# Swapping residues in a minibinder for the tegument antigen of Cyclophyllidea

Target, tegument antigen: MAGKGVRSTRMELPRNVSIISTRMVYKDQVKITTKAVEILNRCRKHENMEMFTSKLKAYLDDKYGLIWHVVCTTGSYWMNFAHDGPWTLNFNVDEFQILTWKTPFNESMSHSKLH

Starting minibinder: SLERRIRNADGDFEAWISVDLLDGEALVIEVDGPTARLRPVPNAADVPPVTDLPALSADSRTVVIRAA

This is the structural model for those sequences.
């Protein structure tokens, strides 16, 4: 009975997360939002939100490949954002709205530059 | 990568941004009070000069983030 961590079920979103929109599979939604909550808790303790987006971007770039972009906002906002690829995840953690998306850098841009 | 913080005058909207824009790209953020709209732009030269939008609320503005 040592599995007291919320992650013992592995495939559940953190309780303070709501998905706004995504094209990613559920497994990746859970992994990314779980990591985002970890980073956010550390950044809030140190009142250093500037590091949140950079650390989440670094995680995404490392685990899911280049190039990711991260926007985190407080307050109310609407994002009119269309993304054609499968790599987008827009979610809330507590009062923060977090938008992440990946530009398919290596495949498309590399081919273009190889002319 | 480009790191940016945006805040309206009343402080009821804040944004933290970490992006790696490709050459010539921009990200346009249109803030109208507590509301923001994010719009990637493939060619930053097509973005008009930053304008002072009328203050319909405490803070209305357009922020343009370009590749470094």
């Amino acid at each position: 009975m040592a599995g007291k961590g919320v992650r013992s079920t592995r495939m559940e979103l953190p309780r303070n997360v709501s998905i706004i929109s995504t094209r990613m599979v559920y497994k990746d939604q859970v992994k990314i939002t779980t990591k985002a909550v970890e980073i956010l808790n550390r950044c809030r303790k140190h009142e250093n939100m500037e590091m949140f987006t950079s650390k989440l971007k670094a995680y995404l770039d490392d685990k899911y490949g280049l190039i990711w972009h991260v926007v985190c906002t407080t307050g109310s906002y609407w994002m009119n954002f269309a993304h054609d690829g499968p790599w987008t995840l827009n979610f809330n953690v507590d009062e923060f709205q977090i938008l992440t998306w990946k530009t398919p850098f290596n495949e498309s841009m590399s081919h273009s530059k190889l002319h | 990568s480009l790191e940016r913080r945006i805040r309206n005058a009343d402080g009821d909207f804040e944004a933290w941004i970490s992006v790696d824009l490709l050459d010539g790209e921009a990200l346009v953020i249109e803030v109208d009070g507590p509301t923001a709209r994010l719009r990637p732009v493939p060619n930053a030269a097509d973005v008009p000069p930053v304008t002072d939008l009328p203050a319909l609320s405490a803070d209305s503005r357009t922020v343009v983030i370009r590749a470094a």

All structures and binding outcomes here were computed, and none was measured.

## Trial 1: S18F/V19P

Both swaps fell in the binder's second strand. S18 lay against target T53 and K57, hydrogen-bonded to T53 and the S54 backbone, and paired its backbone with V70. Binder V19 touched target H69.

The modelled interaction became much weaker, with no reliable bound arrangement. Phenylalanine may have crowded a small polar site, and proline may have distorted the strand, but their effects could not be separated.

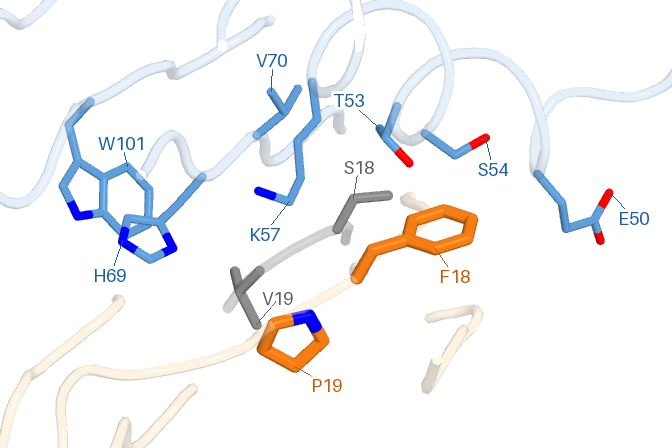
S18F/V19P laid onto the earlier design's pose near target T53, K57 and H69, with old side chains gray, new ones orange and target residues blue. The close-ups each come from a single predicted structure, whose polar contacts are dashed; the text goes by what most predictions agree on, which may be fewer bonds.

## Trial 2: D20W

Binder D20, in a loop, formed a salt bridge with target K57, touched I67 and made a backbone hydrogen bond to H69. It also sat near the target's like-charged D61.

Tryptophan made the modelled interaction far weaker and left the binder's placement uncertain. Its bulky, uncharged ring probably suited this charged patch poorly.

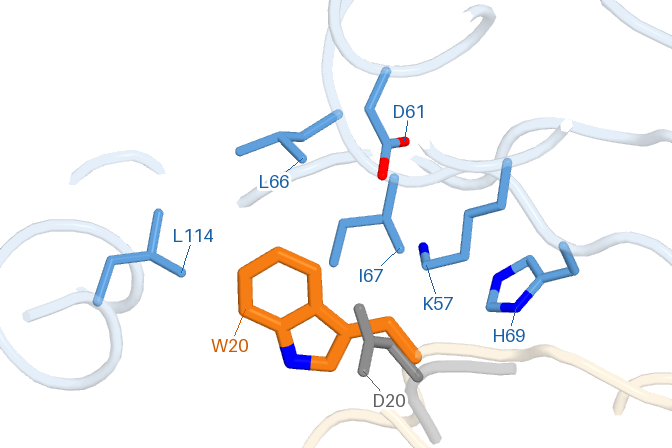
D20W with target K57, D61, I67 and H69.

## Trial 3: P40F

P40, in the binder's fourth strand, rested against target F81.

With phenylalanine there, the modelled interaction grew much stronger, and P40F was carried forward. The ring reached target F81, H83, W101 and T103, probably covering a largely aromatic surface that proline was too small to span. The swap also supplied a backbone NH for strand pairing.

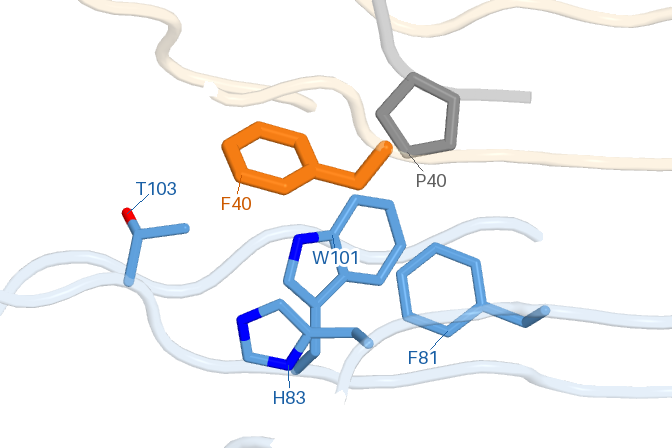
P40F with target F81, H83, W101 and T103.

## Trial 4: E14Q

E14, in the binder's second strand, shared a backbone hydrogen bond with target T74.

The modelled interaction was weaker than for the best design so far, and the swap was dropped. Glutamine kept the same bond, so the contacts did not explain the loss, although the missing negative charge may have mattered.

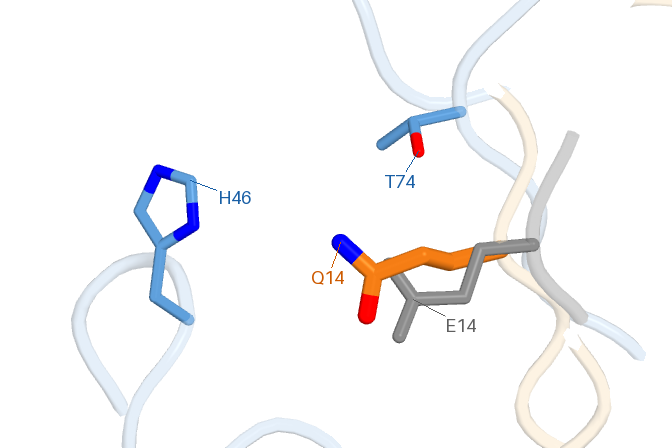
E14Q with target H46 and T74.

## Trial 5: L22Q

The binder's loop residue L22 leaned on target I67.

Glutamine left the modelled interaction about the same and was not adopted. It still touched I67, reached target F105 and hydrogen-bonded to the P104 backbone. These additions may only have offset the loss of leucine's hydrophobic character.

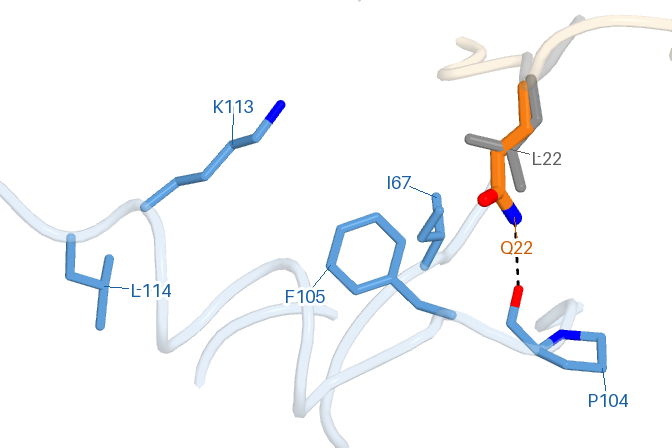
L22Q with target I67, P104 and F105.

## Trial 6: E14S/W16K

Binder E14 paired with the target backbone at T74. Binder W16, on the same strand, paired with C72 and nestled among target M49, E50, C72, T74 and F96.

The modelled interaction weakened sharply, and no dependable complex emerged. A charged, flexible lysine seemed a poor replacement for a broad ring in this partly hydrophobic pocket, though E14S may also have contributed.

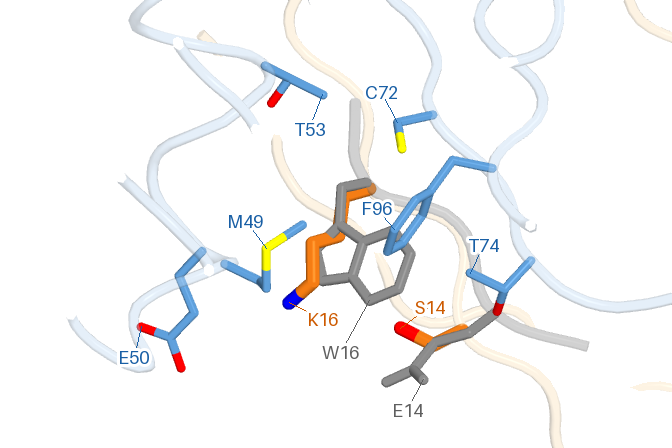
E14S/W16K with target M49, E50, C72, T74 and F96.

## Trial 7: L27F

L27, in the binder's third strand, touched target W101.

This swap produced a much weaker modelled interaction and was discarded. Yet F27 touched both target V71 and W101, and binder D20 regained a salt bridge with target K57 that was absent from the P40F model. The contacts did not account for the drop; perhaps the ring strained the surrounding packing.

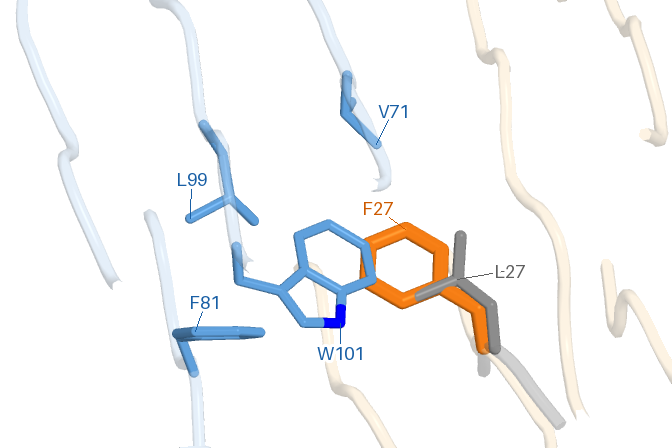
L27F with target V71, F81, L99 and W101.

## Trial 8: E3D/D20E

E3, in the binder's first strand, only grazed target E50, T53 and S54. In the best design so far, binder D20 touched target I67 and made a backbone hydrogen bond to H69.

The modelled interaction was essentially unchanged, and neither swap was kept. D3 brushed only target S54. The longer E20 retained the old contacts and formed a salt bridge with target K57, but also approached D61, so attraction and repulsion may have cancelled.

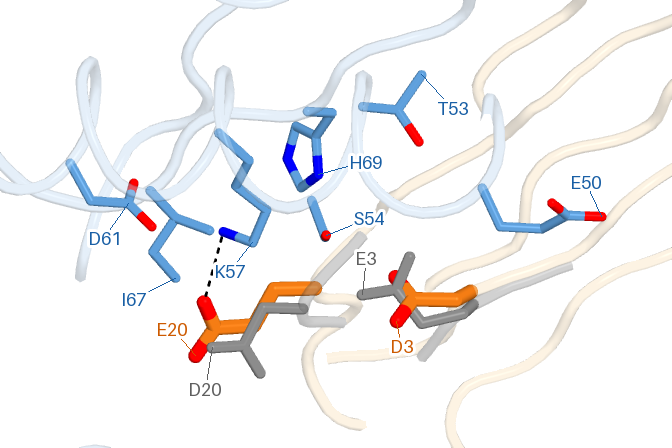
E3D/D20E with target E50, T53, S54, K57 and D61.

## Trial 9: W16M/V19D

Binder W16 occupied the pocket around target M49, C72 and F96, while binder V19 lay against target H69.

A far weaker modelled interaction resulted, without a trustworthy pose. Methionine is hydrophobic but lacks tryptophan's flat surface, and aspartate favors strands less than valine does. Either could have been responsible.

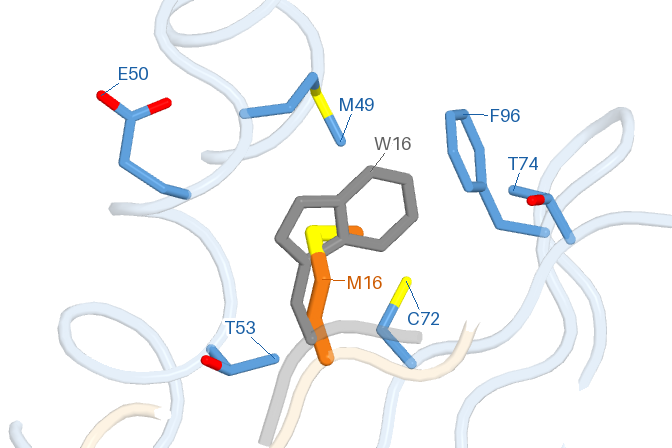
W16M with target M49, E50, C72, T74 and F96.

## Trial 10: E14D/A15M

Binder E14 made its backbone bond with target T74, and the neighboring A15 scarcely reached target C72 and T73.

The modelled interaction got stronger, and both swaps joined P40F in the best design so far. D14 kept the pairing, pressed against T74 and added hydrogen bonds involving the backbone with T73 and T74. M15 lay across target V71 and T73. Binder F13 shifted from target T73 to G75, and the salt bridge between binder D20 and target K57 returned.

A shorter acid may have fitted the target's loop more closely while methionine filled space left by alanine, but neither swap was tested alone.

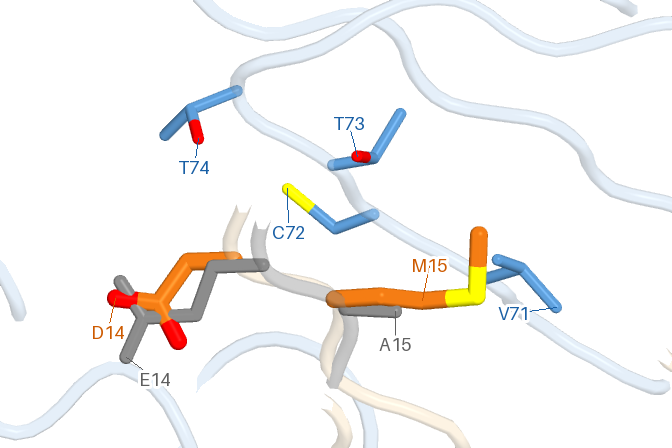
E14D/A15M with target V71, C72, T73 and T74.

## Trial 11: L38M

L38, in the binder's fourth strand, contacted target V71, Y77 and M79 and paired its backbone with W78 and N80.

Methionine weakened the modelled interaction and was set aside. It traded target Y77 for F81 and L99, and its backbone partners became N80 and A82. Binder F13 lost target G75, and binder D14 lost its added hydrogen bonds. The strand appeared to have slipped along the target, which may have disturbed the neighboring contacts.

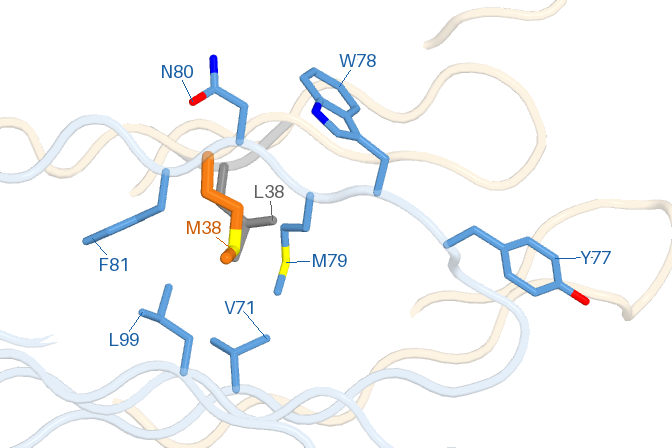
L38M with target V71, Y77, M79, F81 and L99.

## Trial 12: R5N

R5, in the binder's first strand, had formed a salt bridge with target E50 at the start but now only skimmed it.

The modelled interaction got weaker, so arginine stayed. Asparagine also skimmed E50, while binder F40 lost its backbone bond to target N80 and binder P42 left target A82. Arginine may have offered useful attraction even without close contact; the distant losses had no evident cause.

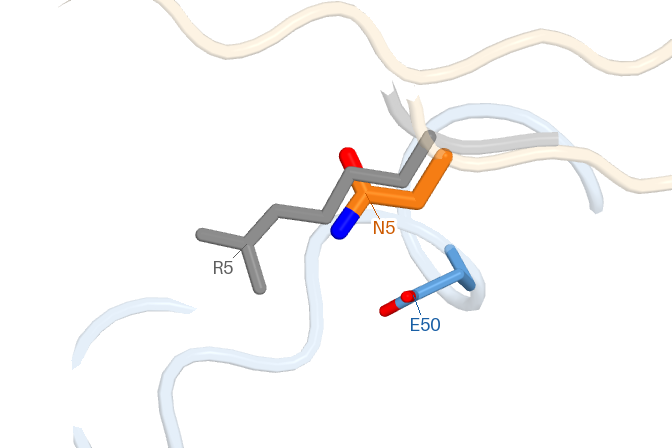
R5N with target E50.

## Trial 13: V19L/T35R

Binder V19 touched target H69, and T35, in the binder's fourth strand, hydrogen-bonded to target S76.

Together the swaps gave a weaker modelled interaction and were not retained. L19 still touched H69, whereas R35 exchanged the S76 bond for contact with target W78. Binder A36 gained a backbone bond to target N80, but binder P34 lost its pairing with S76, and binder F13 and D14 loosened their hold on the target loop. Altered strand pairing, or the loss of two strand-favoring, beta-branched residues, may have been the cost.

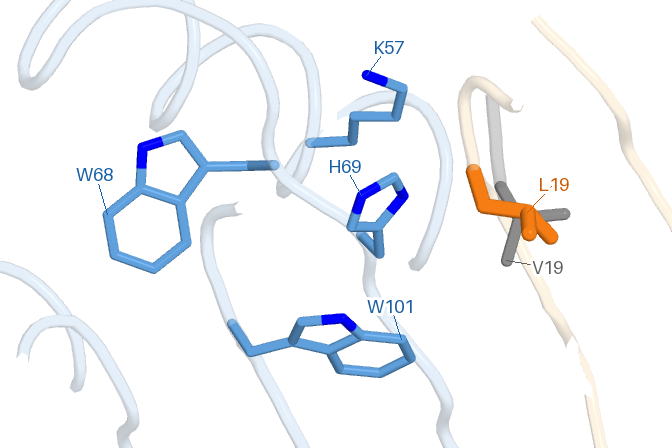
V19L with target K57, W68, H69 and W101.

## Trial 14: L22R

Binder L22 still rested on target I67.

Arginine made little difference to the modelled interaction, and leucine remained. R22 only brushed target I67 and F105. Elsewhere, binder D12 took over hydrogen bonding to target S76 from binder P34 and T35. As with glutamine, the result suggested that position 22 tolerated polar side chains.

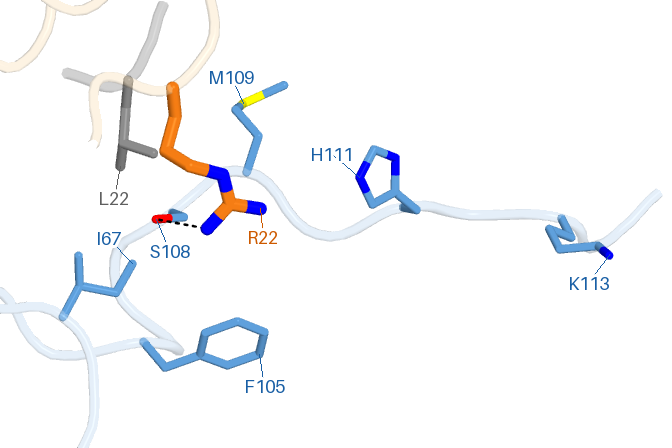
L22R with target I67, F105 and K113.

## Trial 15: L53E

L53, in a binder loop, touched target W78.

The modelled interaction held roughly steady, and the swap was not taken up. Glutamate made no lasting target contact, and binder T35 lost its bond to target S76. Both lost contacts therefore seemed dispensable.

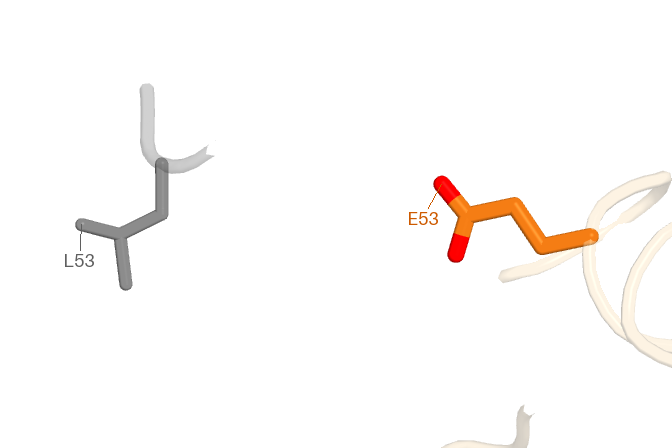
L53E, with the old binder laid onto the new pose and no target residue close enough to draw.

## Trial 16: D12S

The binder's loop residue D12 made only glancing contact with target T74.

There was no appreciable change in the modelled interaction, so aspartate stayed. Serine had no persistent target partner, consistent with a peripheral position. Binder F40 also lost its backbone bond to target N80, apparently at little cost.

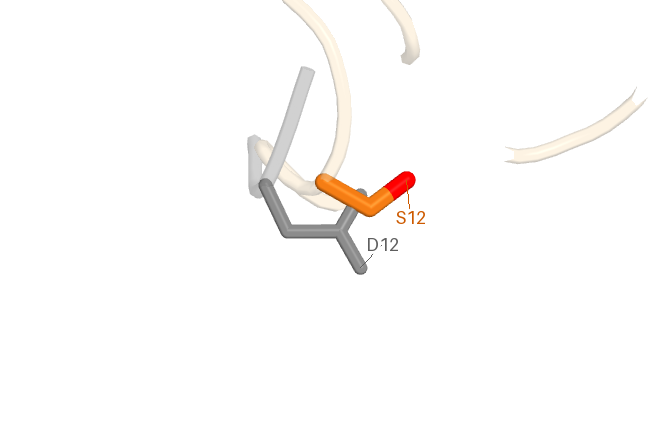
D12S, with no target residue near enough to be shown.

## Trial 17: S1M/L22R

S1, at the binder's N-terminus, lightly brushed target K57, and binder L22 touched target I67.

The pair made the modelled interaction weaker and was dropped. M1 settled against K57, and R22 against target I67 and F105. Binder S18 and D20 lost their packing against K57, and binder F13 left target G75. Since L22R alone had been neutral, S1M or the combination was the likely cause, perhaps because methionine competed for K57.

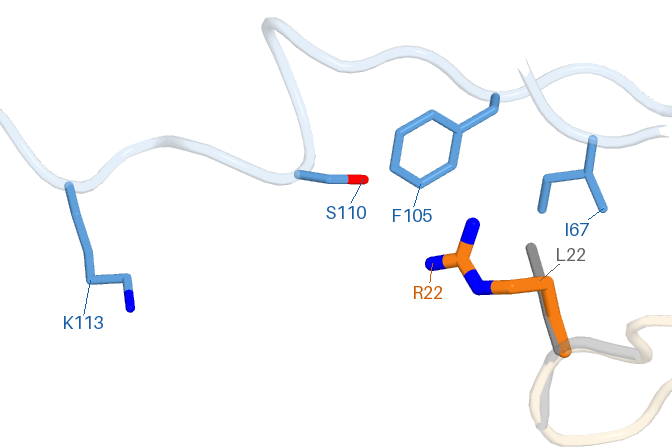
L22R with target I67, F105, S110 and K113.

## The final design

The best design overall came from trial 10 and carried E14D/A15M/P40F. Its modelled interaction was much stronger than the starting design's, and its interface was predicted with confidence.

Final sequence: SLERRIRNADGDFDMWISVDLLDGEALVIEVDGPTARLRFVPNAADVPPVTDLPALSADSRTVVIRAA

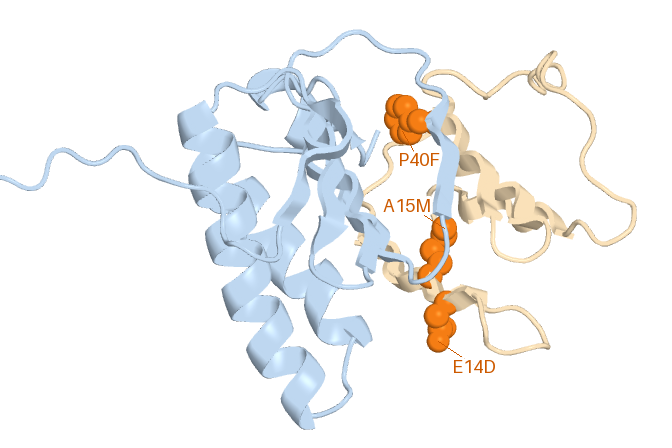
The final complex, with the target pale blue, the binder pale orange and side chains that differ from the start as orange spheres.

## What this target wants from a binder

The predictions favor two binder strands paired with target backbone: the second along target V70 to T74, and the fourth along S76 to N80.

On the binder's second strand, they favor keeping the large aromatic W16 near target M49 and F96, the small polar S18 beside target T53, and valine at 19. Swaps at these positions always came in pairs, so their individual importance remains inferred. Binder D14 and M15 are favored together, and an acid at 20 suits target K57.

On the binder's fourth strand, the predictions favor leucine at 38 and phenylalanine at 40. P40F gave the largest predicted gain, although target T103 was the ring's only remaining packing partner in the final model. Binder R5 and L27 are also worth preserving, while positions 12, 22 and 53 tolerated the polar swaps tried.

The predictions argue against bulky rings at binder positions 20 and 27, and against swaps likely to disrupt strand pairing. Extra contacts alone are a poor guide, since several swaps added them while the modelled interaction got weaker.